Mutations in a minibinder designed against an Xre/MbcA/ParS-like antitoxin domain

The starting design was a 91-residue helical minibinder, modelled against an antitoxin Xre/MbcA/ParS-like toxin-binding domain-containing protein from Alphaproteobacteria. All structures and binding effects described here were computed, and none is an experimental finding.

Target sequence: MTSGQFSQNPRATEVALKAYRNIADNWALPARQAAALADMSPGKWRGARRPNYRGRINVDQMLRLSALIGIYRSLELYFNTPIARSWILLPNQGPLFLGAKPLDVMIADGLPALLTTRQYLDNCLDGQ

Starting design: SKKEVEKVVKKYYKKFKKAKKKNKKKARKILRKAFKYVDKNMSEEDALEAQIAFIEMTSKDSKDDKDEKSPFPSPSKQERYFKLILKVLKE

A model of the two together, with the target as the first chain:
Amino acid sequence: MTSGQFSQNPRATEVALKAYRNIADNWALPARQAAALADMSPGKWRGARRPNYRGRINVDQMLRLSALIGIYRSLELYFNTPIARSWILLPNQGPLFLGAKPLDVMIADGLPALLTTRQYLDNCLDGQ
Amino acid sequence: SKKEVEKVVKKYYKKFKKAKKKNKKKARKILRKAFKYVDKNMSEEDALEAQIAFIEMTSKDSKDDKDEKSPFPSPSKQERYFKLILKVLKE
Repeated sequence: MTSGQFSQNPRATEVALKAYRNIADNWALPARQAAALADMSPGKWRGARRPNYRGRINVDQMLRLSALIGIYRSLELYFNTPIARSWILLPNQGPLFLGAKPLDVMIADGLPALLTTRQYLDNCLDGQ
Repeated sequence: SKKEVEKVVKKYYKKFKKAKKKNKKKARKILRKAFKYVDKNMSEEDALEAQIAFIEMTSKDSKDDKDEKSPFPSPSKQERYFKLILKVLKE
């Protein structure tokens, strides 16, 4: 199983949520934006960010977390820590973002933007 | 198999160590190829373990990354990524 695509078993859900809690902290995401990025209400995210959360997430949410984990890893492999952690919050002139913040594009366009961003970053890494 | 994946990652690591002193761009490319390989070939269980270990390692990396002249991770940080993958594969 690749790191970019989780199976739908409960262990994979637990791992994805643990990962996203750390990712949201590392990117310093405000709670509302972290929730929106994962397609969660603020209330659901308040529950899900707790380490003892045992609720379910749907397939779209799981796919979003999987894509975000891949994006996080690609950024850490490609950039030093300051740049990797700020990348999603800074206006980006690249073809996917056209001056917008990647975070804003991902929240607005949802899973398709997450998947496209992940592929874009993977291609940039291959082009090196 | 897990041992076969480990052997391939060790080959990438040897190439990385040769390159890191002479050609930093090549070393970065070798690291990324190794991670692409593990994405395709690591078991689901090992992949989950590696994902958590990677995030935990990088979460502990503070602003202590002192190579502010380079936008890329330092060679020593890249070597830690290799060692992390190999540790997961040896367990």

The binder's second helix lay against target Arg73, Leu77, Leu125 and Asp126, and its third ran past target Val15, Asn26 and Tyr72. The following loop tracked target residues 77 to 80, and the fourth helix reached target Glu76 and Thr81. Each mutant was made from the best design so far and compared with it, and mutations were carried forward only where stated.

With arginine 32 to lysine and glutamine 51 to phenylalanine in place, predicted binding was far weaker than for the starting design. Arg32 had hydrogen-bonded to the backbone of target Leu125, and Gln51 had rested on target Ile69. Lysine offers fewer hydrogen-bond donors and phenylalanine needs more room, but the mutant could not be placed reliably, leaving the cause open.

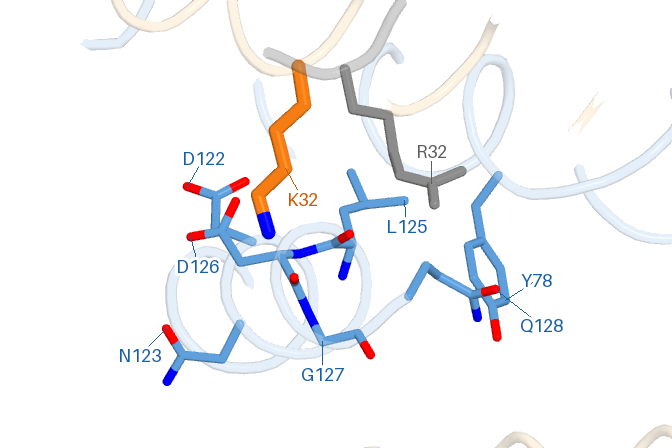
Arginine 32 to lysine, overlaid on the earlier pose near target Leu125, Asp126 and Gln128, with the old side chain gray, the new one orange and target residues blue. These views use one predicted model apiece and draw its polar contacts as dashes; the description keeps to bonds found in a majority of the models.

The combination of tyrosine 37 to threonine, isoleucine 52 to leucine and proline 73 to valine produced much weaker predicted binding. Ile52 had lain against target Val15 and Lys18, and Pro73 against target residues 77 to 79, while Tyr37 had no consistent target contact. No dependable binding arrangement emerged, so the three effects could not be separated.

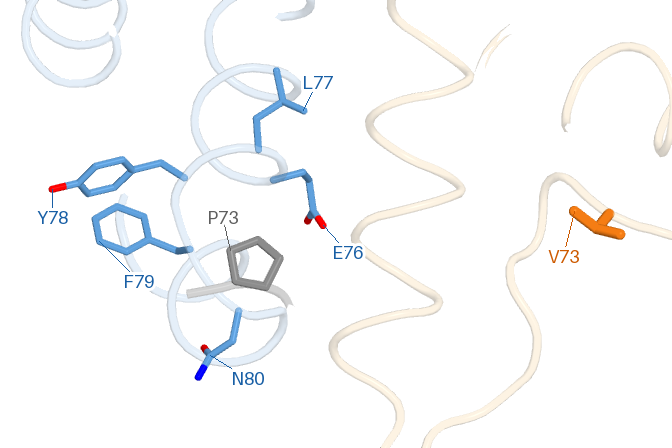
Proline 73 to valine, overlaid on the earlier pose beside target Leu77, Tyr78 and Phe79.

With tyrosine 81 to glutamine, the modelled association seemed to hold. Glutamine kept the hydrogen bond to the backbone of target Glu76 but gave up the ring's contact with target Leu77. Binder Lys77 gained backbone partners on the target nearby, which may have compensated.

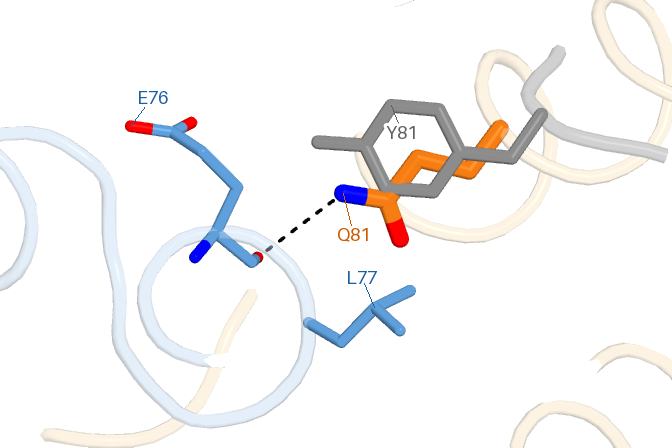
Tyrosine 81 to glutamine, with target Glu76 and Leu77.

For lysine 66 to tyrosine, serine 70 to threonine and proline 73 to valine together, predicted affinity improved. Tyr66 settled against target Asn80 and Pro82, where lysine had made no lasting contact, and Thr70 preserved the backbone hydrogen bond to target Asn80. Val73 still touched target Leu77 and Tyr78 and added a backbone-to-backbone hydrogen bond with the latter, plausibly using the amide hydrogen that proline lacks. No single mutation could be credited, and all three were carried forward.

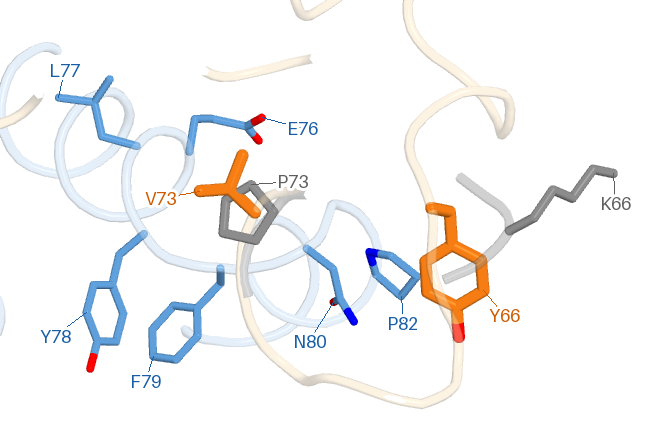
Proline 73 to valine and lysine 66 to tyrosine, with target Leu77, Tyr78, Asn80 and Pro82.

Carrying glutamine 51 to methionine and phenylalanine 72 to valine, the binder was expected to fall far short of the best design so far. Gln51 had touched target Val15 and Ile69, and Phe72 had leaned on target Tyr78. Valine may have been too short to replace that ring, but the model found no convincing complex and either mutation could have been responsible.

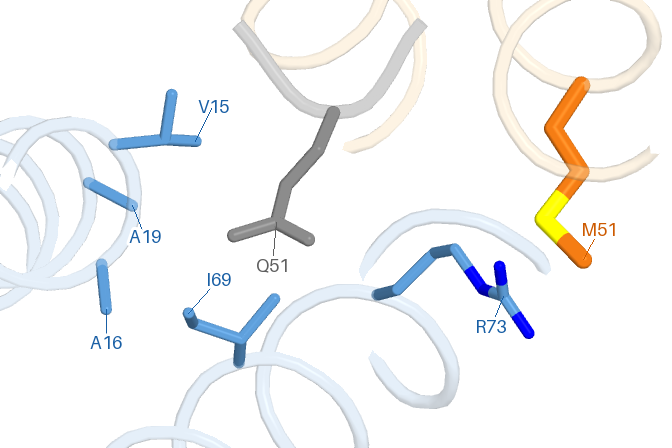
Glutamine 51 to methionine, overlaid on the earlier pose near target Val15, Ile69 and Arg73.

When serine 59 to alanine was introduced, the predicted complex was far weaker. Ser59 had hydrogen-bonded to target Asn22 and Asn26, and without it the binder had no well-defined position. Because the mutation removed only a hydroxyl, this small polar group appeared to be an important anchor.

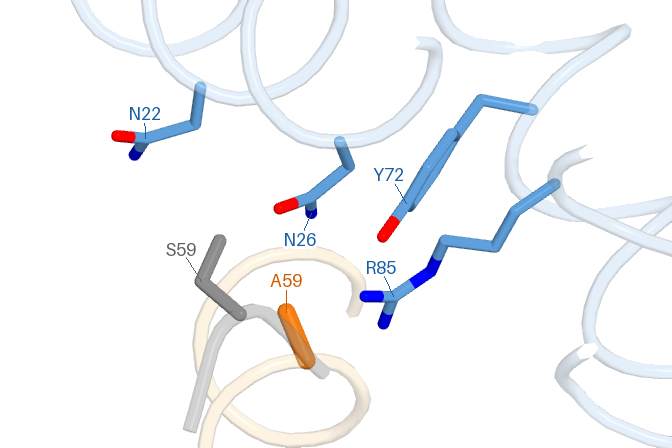
Serine 59 to alanine, with target Asn22 and Asn26.

With aspartate 39 to serine and lysine 77 to leucine in place, predicted binding was about the same as for the best design so far. Salt bridges to target Arg73 and Glu76 disappeared, and the binder shifted, drawing Arg32 away from target Leu125 while bringing Leu48 onto target Ile69. Neither bridge seemed essential, although the new contacts may have masked a cost.

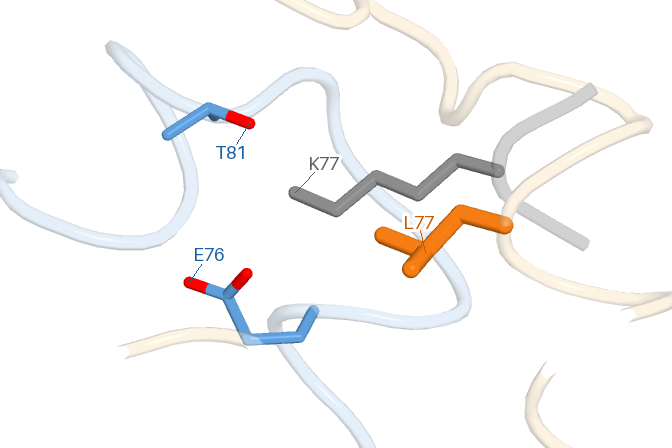
Lysine 77 to leucine, with target Glu76 and Thr81.

What arginine 32 to phenylalanine produced was tighter predicted binding. Arginine had formed a salt bridge with target Asp126 and a hydrogen bond to the backbone of target Leu125. The ring instead lay across target Asp122, Leu125 and Asp126, suggesting that covering this patch with a broad nonpolar face was worth more than pairing with its charge. The mutation was carried forward.

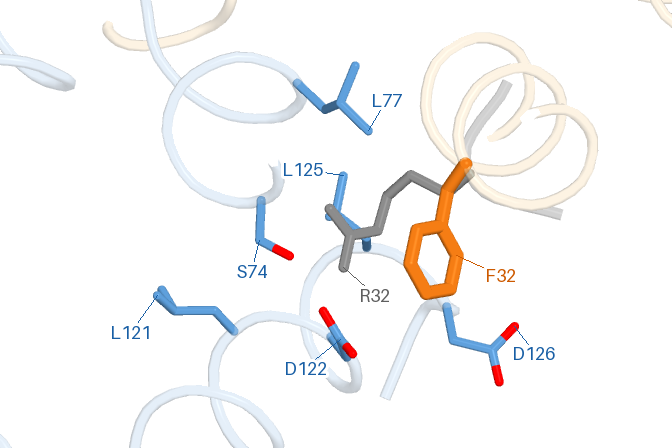
Arginine 32 to phenylalanine, with target Asp122, Leu125 and Asp126.

With isoleucine 52 to leucine and isoleucine 85 to leucine, the modelled association seemed to improve, and both were carried forward. Leu52 touched the same target Val15, Lys18 and Ala19 as before, and position 85 stayed off the interface. Binder Asp61 no longer sat close to the like-charged target Glu76, and leucine generally suits helices better than isoleucine, but the contacts gave no clear explanation. Leu52 and Val73 had now each appeared in an improved design, casting suspicion on Thr37 in the earlier triple mutant, though it was not tested alone.

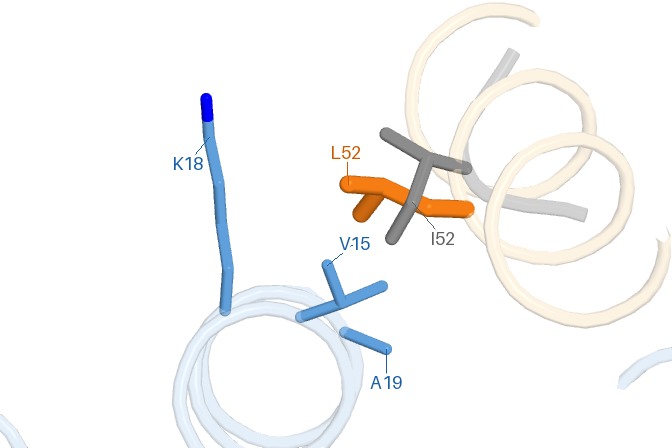
Isoleucine 52 to leucine, with target Val15, Lys18 and Ala19.

For glutamate 49 to isoleucine and glutamine 51 to glutamate, predicted affinity was retained. Position 49 exchanged a salt bridge with target Arg11 for nonpolar contact with target Val15. Glu51 stayed on target Ile69 and gained a salt bridge with target Arg73, so the losses and gains may have cancelled.

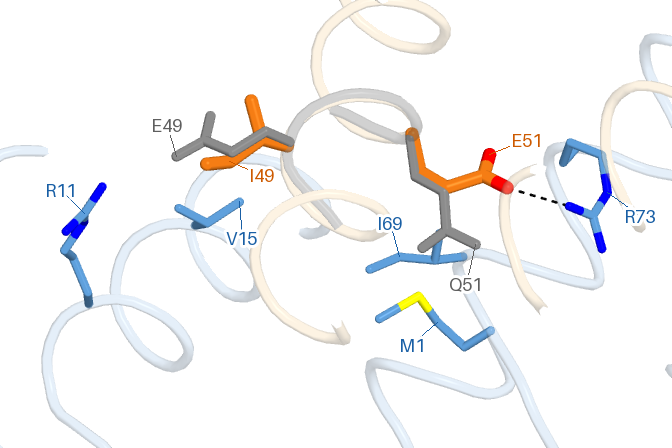
Glutamine 51 to glutamate and glutamate 49 to isoleucine, with target Arg11, Val15, Ile69 and Arg73.

With tyrosine 66 to phenylalanine included, the binder was expected to track the best design so far closely. Without its hydroxyl, the ring no longer held against target Asn80 and Pro82, while binder Lys63 came to touch target Arg85. The Tyr66 contacts therefore seemed dispensable in this design.

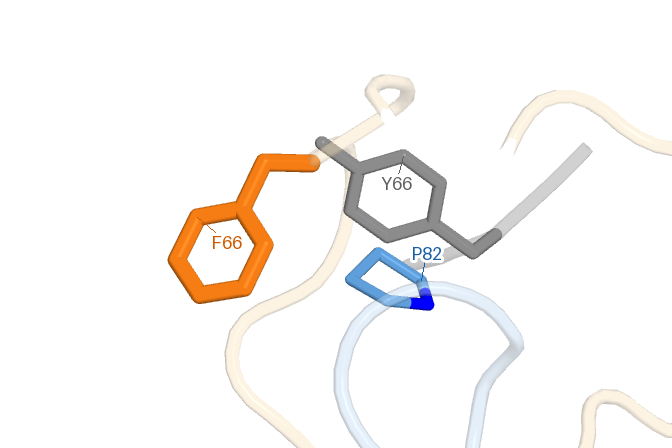
Tyrosine 66 to phenylalanine near target Pro82, with the earlier binder overlaid on the new pose.

When glutamine 51 to alanine and phenylalanine 54 to alanine were introduced, the predicted complex was weaker. Phe54 had spanned target Tyr72, Arg73, Glu76 and Leu77, none of which alanine reliably reached, and Ala51 only grazed target Ile69. Losing the large ring was the likelier cause, although the two mutations were not separated.

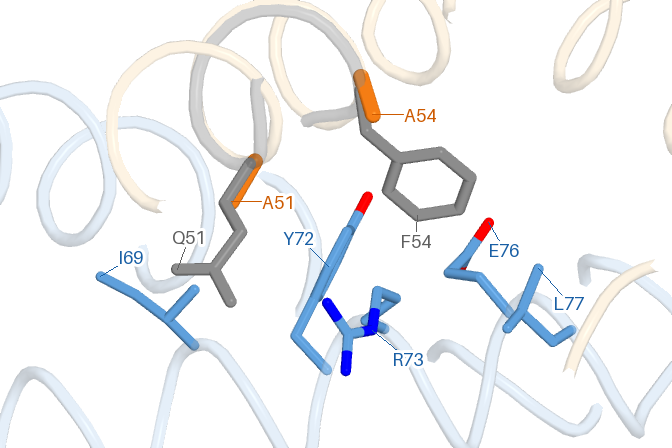
Phenylalanine 54 to alanine and glutamine 51 to alanine, with target Ile69, Tyr72, Arg73, Glu76 and Leu77.

With leucine 48 to isoleucine in place, predicted binding was essentially unchanged. Isoleucine kept the contacts with target Ala12 and Val15 and also reached target Met1. This nonpolar patch appeared indifferent to where the side chain branched.

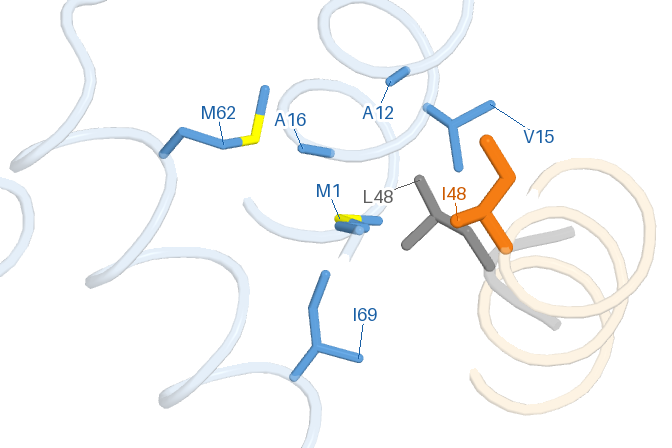
Leucine 48 to isoleucine, with target Met1, Ala12 and Val15.

Together, leucine 31 to phenylalanine, glutamate 49 to leucine and aspartate 67 to asparagine produced weaker predicted binding. Phe31 remained on target Leu77, Leu49 traded the bridge with target Arg11 for contact with target Val15, and Asn67 lost a marginal contact with target Asn80. Binder Arg28 and Lys29 left target Tyr78 and Asp126 for target Gln128. Since a similar trade at position 49 had been tolerated, the bulkier Phe31 may have disturbed the second helix, but this was not isolated.

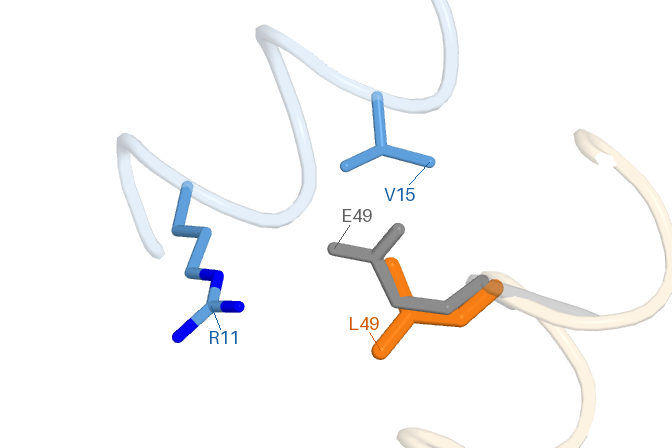
Glutamate 49 to leucine, with target Arg11 and Val15.

With lysine 36 to glutamine and leucine 48 to phenylalanine, the modelled association seemed to hold. Phe48 extended beyond target Ala12 and Val15 to target Phe6, Ala16 and Ile69. Gln36 lost the salt bridge with target Asp122, while binder Lys33 formed one with target Asp126. The patch evidently had room for a ring, though the pair brought no net gain.

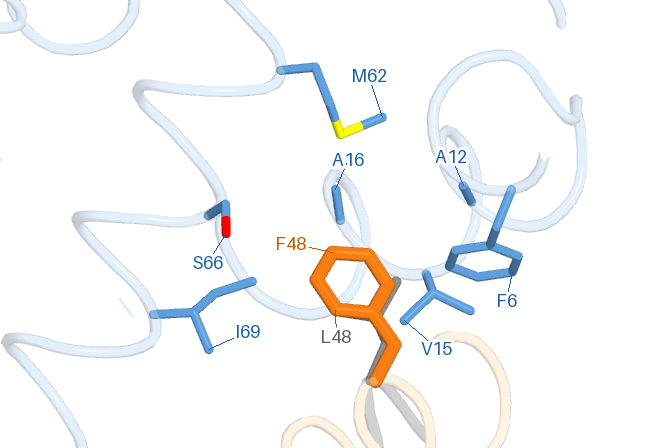
Leucine 48 to phenylalanine, with target Phe6, Ala12, Val15, Ala16 and Ile69.

For glutamate 45 to aspartate and lysine 77 to leucine, predicted affinity stayed level with the best design so far. Asp45 hydrogen-bonded to target Asn9, where glutamate had only brushed target Arg11, and Leu77 gave up the hydrogen bond to target Thr81. This again suggested that the binder did not depend on Lys77.

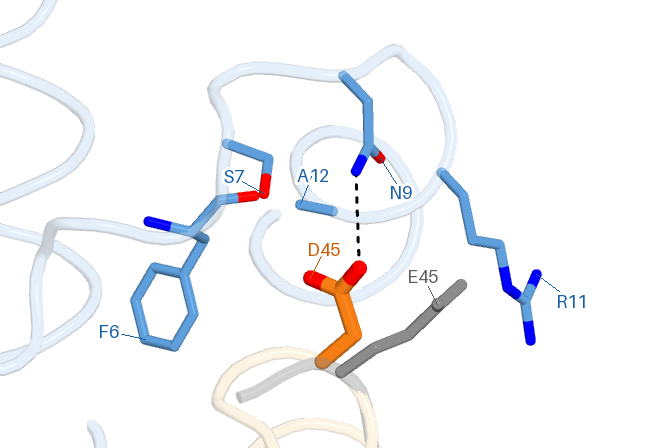
Glutamate 45 to aspartate, with target Asn9 and Arg11.

With lysine 25 to glutamine included, the binder was expected to perform much like the best design so far. Lysine had rested against target Gly127, which glutamine scarcely reached. This peripheral contact probably contributed little.

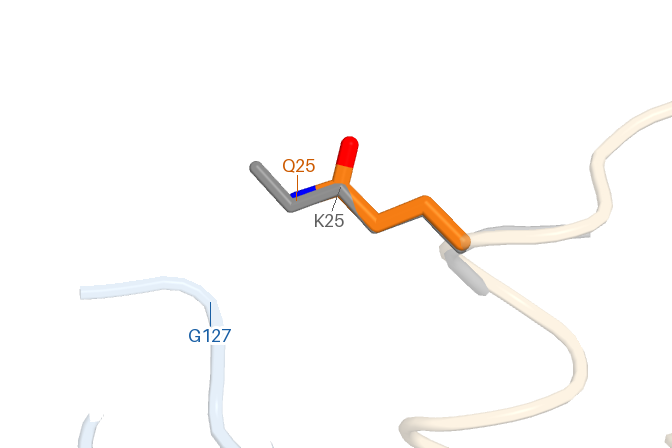
Lysine 25 to glutamine, with target Gly127.

The best design overall carried Phe32, Leu52, Tyr66, Thr70, Val73 and Leu85. It was predicted to bind far better than the starting design, with a confidently modelled interface.

Final design: SKKEVEKVVKKYYKKFKKAKKKNKKKARKILFKAFKYVDKNMSEEDALEAQLAFIEMTSKDSKDDYDEKTPFVSPSKQERYFKLLLKVLKE

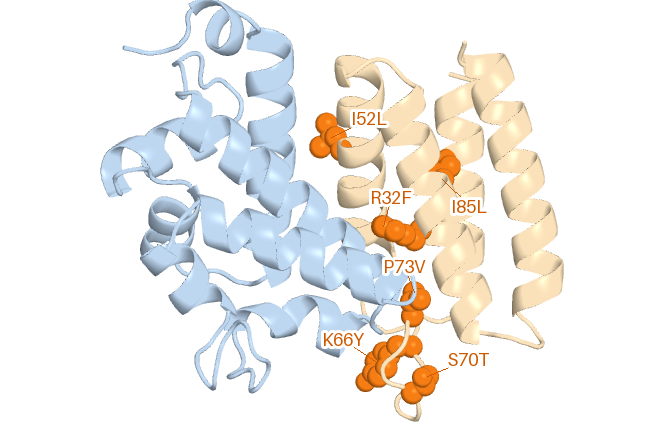
The final complex, with the target pale blue, the binder pale orange and side chains that differ from the start as orange spheres.

For this target, the predictions favored a broad nonpolar interface with a few well-placed hydrogen bonds. The clearest preferences, each from a single mutation, were for the hydroxyl of binder Ser59 facing target Asn22 and Asn26, and for phenylalanine over arginine at binder position 32, against target Leu125. Evidence from combined mutations supported keeping rings at binder positions 54, across target Tyr72 to Leu77, and 72, against target Tyr78. It also supported leucine at 52 and a loop whose backbone paired with target Tyr78 and Asn80, with valine at 73. Binder Phe35 and Ile55 provided extensive packing but were not varied.

Binder position 48 accepted nonpolar side chains of several shapes, and positions 25, 66, 77 and 81 tolerated substitution. The salt bridges that were tested appeared replaceable. The predictions argued against removing the Ser59 hydroxyl and, less certainly, against shrinking Phe54 or Phe72, enlarging Leu31, replacing Tyr37 with threonine, or placing a large nonpolar residue at binder position 51.